Designing a minibinder for an NlpC/P60 domain-containing protein

Our target is an NlpC/P60 domain-containing protein from Bacteroidota, with this sequence: MGIEYSAPLQFKYAILLDMPVETINDGKLLELIESWYGTKYKYGGETRQGVDCSGFSKAFMSSYYNITLTRNSADQYKQCSTKVKKKKLKQGDLVFFKTRGSKGGITHVGVYLCNNKFVHAATSSGVMISDLDEDYYKTRFYGAGRVK

The binder we start from is this: QRRRERERRERRYATFLAHLFRVYRRYGLRLAFEYIREYAKVYGGVSERELRELFRELRAEGWEEGFEFFYRRLQ

Modelled complex:
Amino acid sequence: MGIEYSAPLQFKYAILLDMPVETINDGKLLELIESWYGTKYKYGGETRQGVDCSGFSKAFMSSYYNITLTRNSADQYKQCSTKVKKKKLKQGDLVFFKTRGSKGGITHVGVYLCNNKFVHAATSSGVMISDLDEDYYKTRFYGAGRVK
Amino acid sequence: QRRRERERRERRYATFLAHLFRVYRRYGLRLAFEYIREYAKVYGGVSERELRELFRELRAEGWEEGFEFFYRRLQ
Repeated sequence: MGIEYSAPLQFKYAILLDMPVETINDGKLLELIESWYGTKYKYGGETRQGVDCSGFSKAFMSSYYNITLTRNSADQYKQCSTKVKKKKLKQGDLVFFKTRGSKGGITHVGVYLCNNKFVHAATSSGVMISDLDEDYYKTRFYGAGRVK
Repeated sequence: QRRRERERRERRYATFLAHLFRVYRRYGLRLAFEYIREYAKVYGGVSERELRELFRELRAEGWEEGFEFFYRRLQ
């Protein structure tokens, strides 16, 4: 079932994903993201009352893909059977970041959607859509992977 | 830096205008207005009143030509 292009939800996500409205037609995806959007960041959280980055990716992948991820972001990277180059990203690939300096390992994860956009629980803003080409994420990109 | 932030905002607005024009051509004025309203909600920037005034002005100038004129000012 697709969402009609005139629905407010289609317009919202077309704008956030920077895509033509008519290409935004996956109602299951949109409803899932909307149900999480704006959920506050909470260290160790796994619910809509508060969620951290790998808790969110775990919940998303279970709900949309019926895939059970491990709990922390570094182990989620190891769980990816295929490492994916940025130019080959597809919806559902996991994107990983190092946010604690050059000596730290993976500290953040999100779920890729399309058009360089990914959905994640950001520490300052909660669940939101961000852009891989934004300087903050571009300079902190660690790698990407595909489960299955 | 303020310059990078301004440039990012300008690109986002230019892309918005391109998509708005596509909505208008395919679905008409009412849905184009609804698209403007959602953009304002997403980014919290331009008031609905200001967007309606812009929309009215572009319509008075023949919308398709108005979009192109407005788009060029963002380049």

Structures and mutation effects alike come from computer predictions of the complex, and none has been measured.

We begin with His19Arg, in the binder's first helix, and predicted binding is stronger. The histidine rests against the target's Met19 and Pro20. Arginine keeps those contacts and adds a salt bridge to the target's Asp18, which probably outweighs the binder's Thr15 losing touch with that aspartate. We carry Arg19 forward.

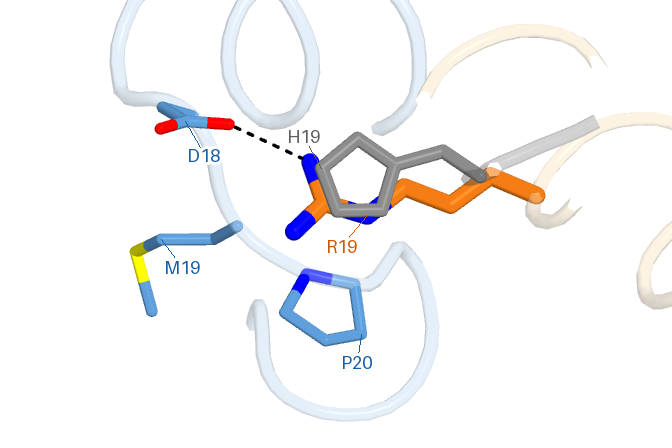
His19Arg, with the old side chain in gray, the new one in orange, and the target's Asp18, Met19 and Pro20 in blue. These views use one predicted model apiece and draw its polar contacts as dashes; only those that persist from model to model count as bonds in the text.

One turn along, Arg22Tyr is predicted to be tolerated, with no clear gain. A salt bridge to the target's Glu22 gives way to a hydrogen bond and packing, apparently an even trade, while the binder's Arg8 gains a hydrogen bond to the target's Asp133 backbone. We keep Arg22.

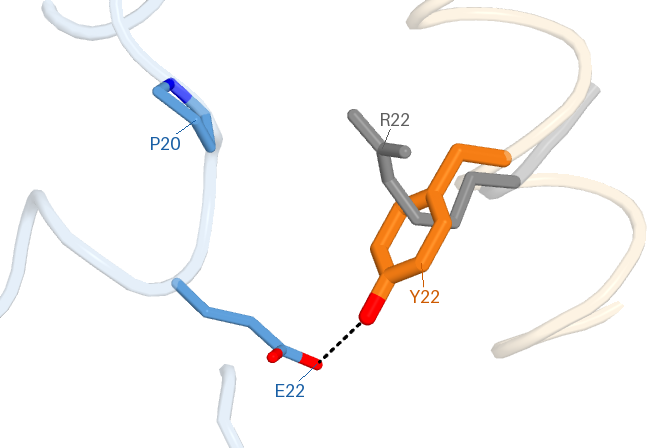
Arg22Tyr beside the target's Pro20 and Glu22.

In the second helix, Tyr35Gln is predicted to be severely damaging. The tyrosine lies against a hydrophobic patch made of the target's Phe11, Ile15 and Val21. With glutamine, the binder cannot be placed reliably, which suggests that a smaller, polar side chain cannot stand in for the ring.

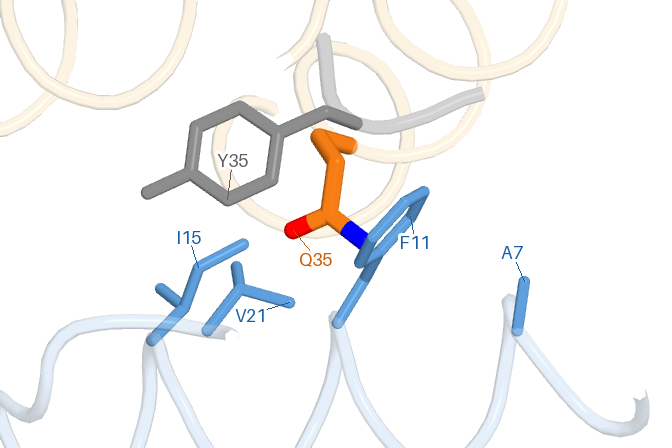
Tyr35Gln, overlaid on the earlier pose, with the target's Phe11, Ile15 and Val21.

The Glu38Asp variant is expected to be a much weaker binder. Glu38 sits against the target's Pro8, Phe11 and Lys12, and with aspartate no dependable arrangement of the complex emerges. Since the charge is unchanged, glutamate's extra methylene may be what lets it reach this surface.

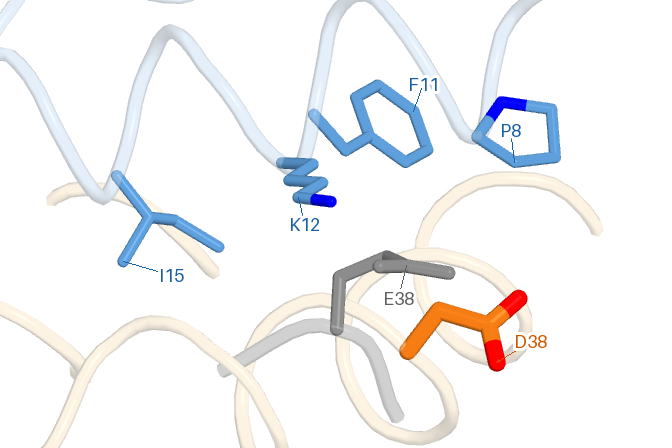
Glu38Asp, overlaid on the earlier pose, with the target's Pro8, Phe11 and Lys12.

Combining Arg26Tyr with Glu38Asp also leaves predicted binding far weaker than in the best design so far. Arg26 only grazes the target's Glu22 beforehand, and the new contacts are too uncertain to read. Glu38Asp could account for the loss alone, so we learn little about Tyr26.

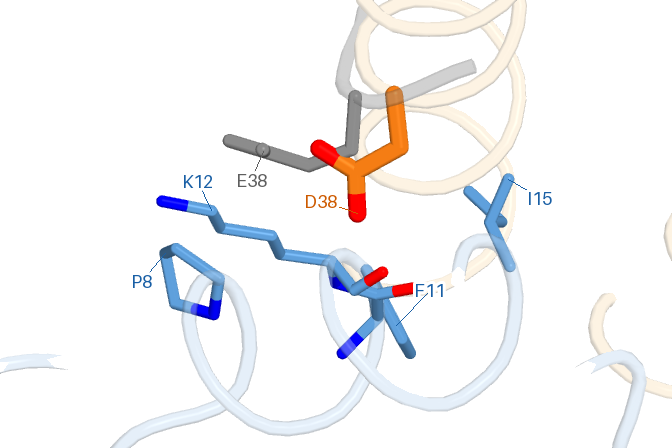
Glu38Asp from the double mutant, overlaid on the earlier pose, near the target's Pro8, Phe11 and Lys12.

Together, Tyr35Phe and Tyr43Trp are predicted to impair binding. Phe35 still covers the target's Phe11, Ile15 and Val21, and Trp43 meets Ile15 just as the tyrosine does. The binder's Val23 even gains contact with Phe11, so the contacts do not explain the loss. The missing hydroxyl or the bulkier tryptophan could be responsible.

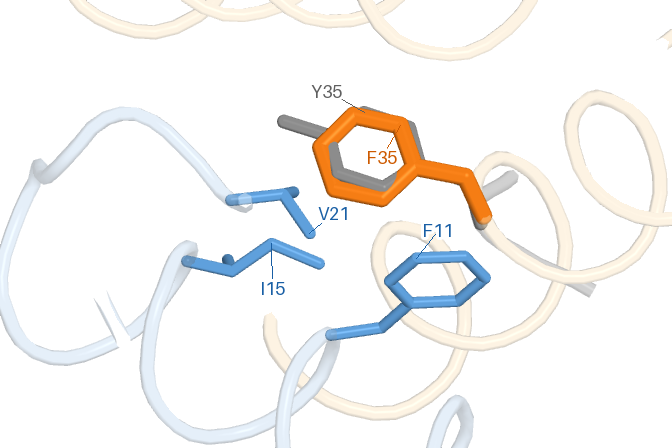
Tyr35Phe against the target's Phe11, Ile15 and Val21.

A variant carrying Arg19Phe, Arg22Gln and Tyr35Asp is predicted to bind far more weakly, and its position on the target is unresolved. It removes the salt-bridge partners of the target's Asp18 and Glu22 and puts a charge where a ring meets the hydrophobic patch. Any of these changes could be costly.

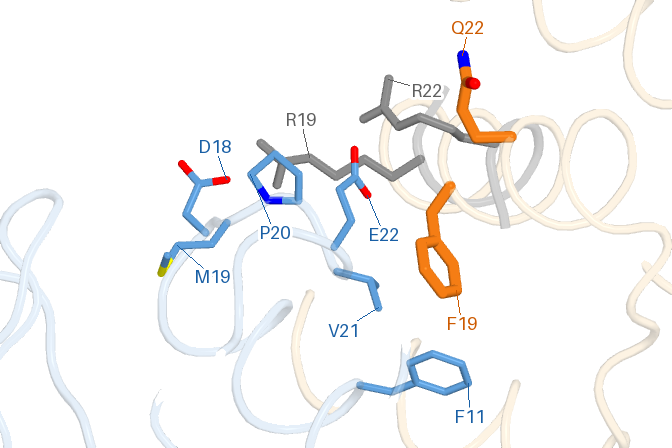
Arg19Phe and Arg22Gln, overlaid on the earlier pose, with the target's Asp18, Met19, Pro20 and Glu22.

With Tyr35Asn alone, predicted binding is much weaker. Again the binder has no trustworthy placement. Like glutamine, asparagine is probably too small and polar to cover the target's Phe11, Ile15 and Val21.

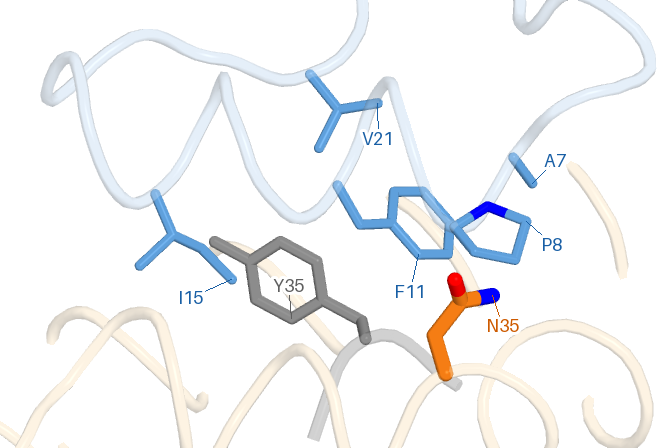
Tyr35Asn, overlaid on the earlier pose, with the target's Phe11, Ile15 and Val21.

Next come Phe33Leu, Glu34Val and Val42Ile, which together are predicted to improve binding. Position 33 makes no lasting contact before or after. Val34 keeps the target's Phe11 and adds Pro8, while Ile42 keeps the target's Ile15 and Leu16 and reaches Lys12. The binder's Val23 also picks up Phe11. Fuller hydrophobic packing is a plausible reason, though we cannot credit any single mutation. All three join Arg19 in the best design so far.

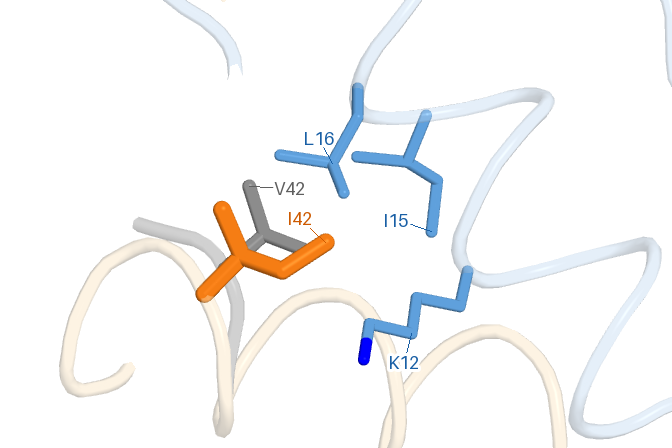
Val42Ile with the target's Lys12, Ile15 and Leu16.

The combination of Glu5Leu, Arg19Gln and Glu38Gln is predicted to be highly damaging. Position 5 has no stable contact either way, and Gln38 retains the target's Pro8 and Phe11. Gln19, however, loses the salt bridge to the target's Asp18 and only brushes Met19, Pro20 and Val21. The binder's Arg8 also loses its bridge to the target's Asp135. Position 19 is the likeliest cause, but this variant does not isolate it.

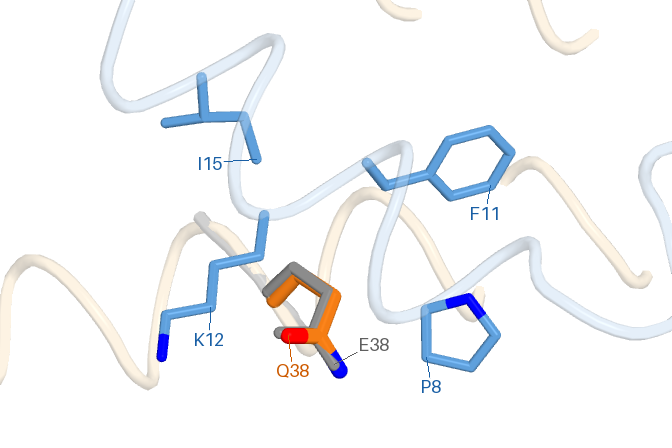
Glu38Gln with the target's Pro8, Phe11, Lys12 and Ile15.

With Arg2Ser and Leu20Ala, the design is predicted to bind more tightly. Neither original residue engages the target consistently, nor does Ala20, but Ser2, in the binder's opening loop, hydrogen-bonds to the target's Asp135. The binder's Arg8 gives up its bridge to Asp135, while its Arg4 settles against the target's Asp133, forming a salt bridge and a backbone hydrogen bond. This rearrangement along an acidic stretch may explain the gain, and we carry both mutations forward.

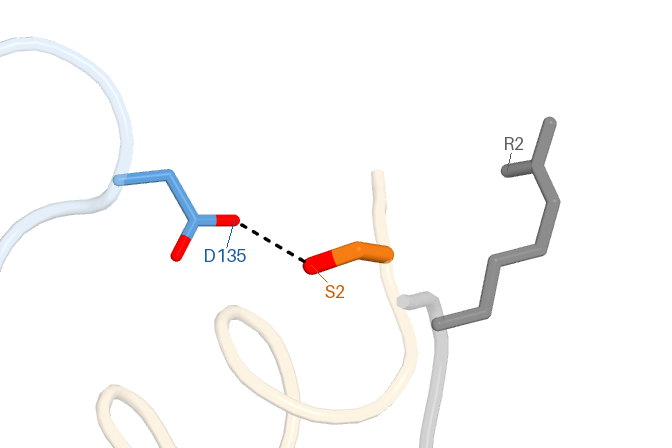
Arg2Ser beside the target's Asp135.

Reversing a charge with Arg8Glu makes predicted binding weaker. In the best design so far, Arg8 bridges to the target's Asp131 and Asp133 and leans on Glu134, despite the target's positive Lys117 nearby. Glutamate holds none of these contacts, presumably because the acids repel it. The binder's Ser2 also loses its hydrogen bond, and Arg4 its packing and salt bridge with Asp133.

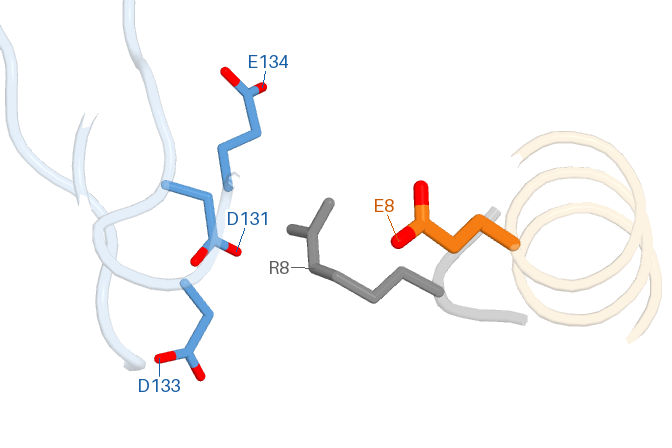
Arg8Glu with the target's Asp131, Asp133 and Glu134.

Another reversal, Arg19Glu, is predicted to impair binding. The bridge to the target's Asp18 disappears, as we would expect between like charges, and glutamate merely skims Pro20 and Val21. The binder's Tyr27 gains a hydrogen bond and packing with the target's Glu22, but the binder's Ser2 and Arg4 lose contacts with the acidic stretch.

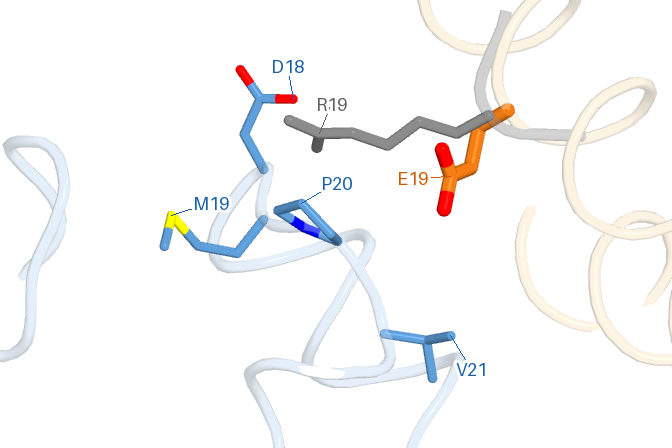
Arg19Glu with the target's Asp18, Met19, Pro20 and Val21.

Phe16Asn, in the first helix, leaves predicted binding about the same. The phenylalanine has no persistent contact, and asparagine only just reaches the target's Ile15, so little seems to be at stake. We keep Phe16.

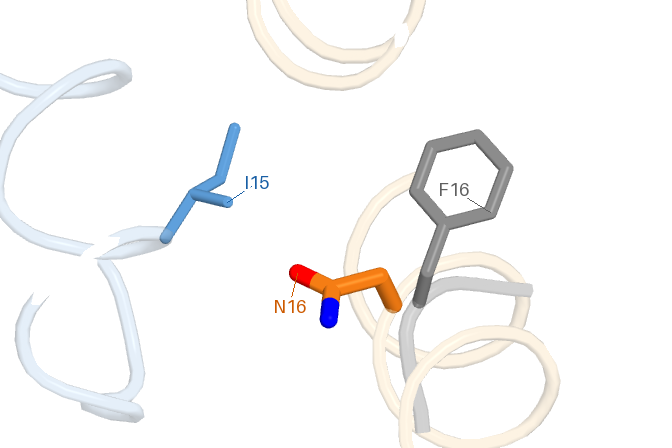
Phe16Asn near the target's Ile15.

Nearby, Ala18Glu is predicted to be tolerated, without a clear advantage. Neither side chain engages the target, which probably explains why the added charge matters so little. Ala18 stays.

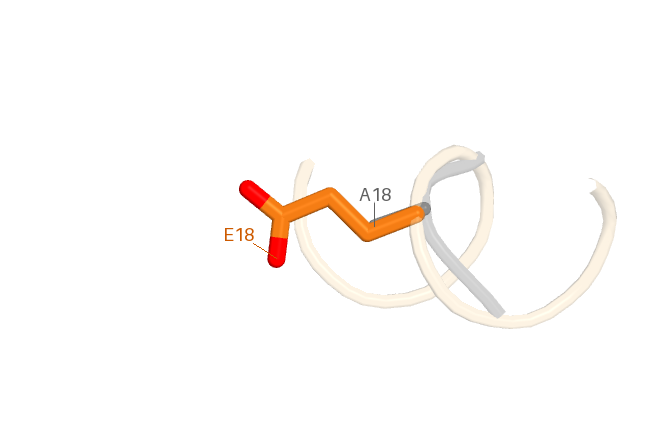
Ala18Glu, with no target residue close enough to be drawn.

Arg19Lys keeps the positive charge, and the variant is expected to be a far weaker binder. Lysine still bridges to the target's Asp18 and even hydrogen-bonds to its backbone, but it no longer lies against Met19 and Pro20. The binder's Arg4 also lets go of the target's Asp133. Arginine's length and flat guanidinium group thus seem to matter along with its charge, though the contacts do not explain why lysine fares worse than glutamate.

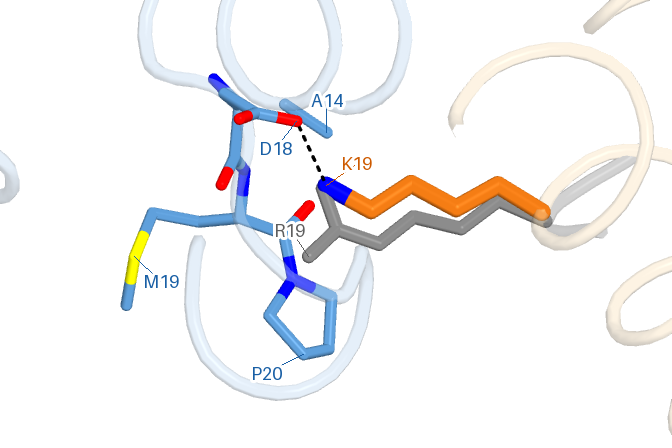
Arg19Lys with the target's Asp18, Met19 and Pro20.

The variant with Arg8Glu, Tyr13Phe and Arg25Glu is predicted to bind more weakly. Positions 13 and 25 make no sustained contact in either form. Glu8 again loses the target's Asp131, Asp133 and Glu134, and the binder's Ser2 and Arg4 lose hydrogen bonds nearby. Arg8Glu alone has a similar effect, so it could explain this result.

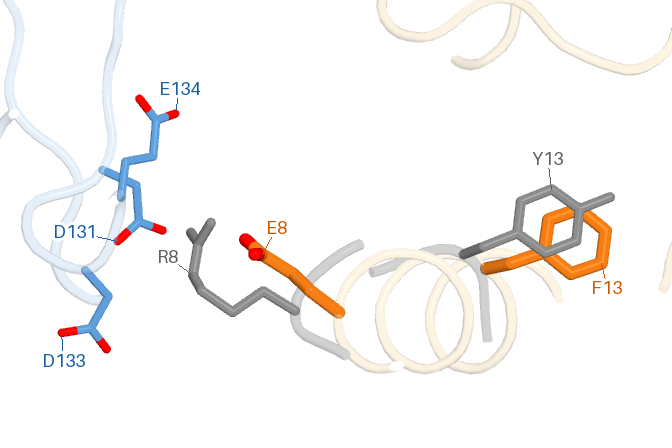
Arg8Glu and Tyr13Phe with the target's Asp131, Asp133 and Glu134.

The best design overall carries Arg2Ser, His19Arg, Leu20Ala, Phe33Leu, Glu34Val and Val42Ile, and its predicted binding is far stronger than at the start, with a confidently modelled interface. Here is its sequence: QSRRERERRERRYATFLARAFRVYRRYGLRLALVYIREYAKIYGGVSERELRELFRELRAEGWEEGFEFFYRRLQ

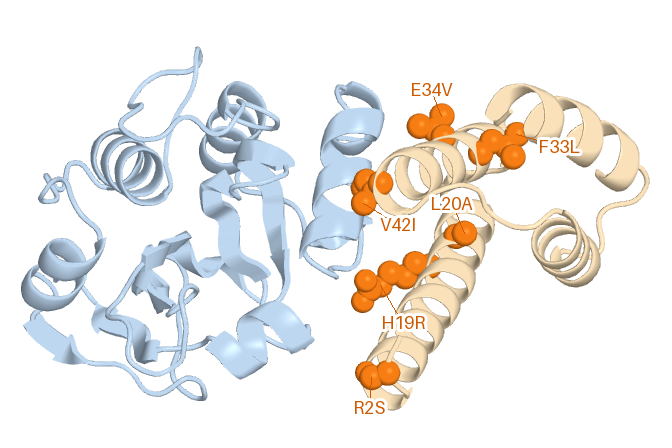
The whole final complex, with the target in pale blue, the binder in pale orange, and side chains that differ from the start as orange spheres.

So what does this target want from a binder? Over the target's Pro8, Phe11, Ile15, Leu16 and Val21, the predictions favor a largely hydrophobic face on the second helix. That means tyrosine at 35 and the full length of glutamate at 38, supported by Leu31, Tyr39 and Tyr43, along with Val34 and Ile42, which are favored as part of a group.

For the target's acidic residues, the predictions favor arginines on the first helix. The clearest cases are Arg19, which both pairs with the target's Asp18 and lies against Met19 and Pro20, and Arg8, facing the target's Asp131 and Asp133. The binder's Ser2 and Arg4 add polar contacts around the target's Asp135, while its Arg22 and Arg26 pair with the target's Glu22.

Binder positions 16, 18 and 22 tolerate the substitutions tried singly there. The predictions argue against small polar residues at 35, aspartate at 38, the pairing of Phe35 with Trp43, a negative charge at 8, and replacing Arg19, even with lysine.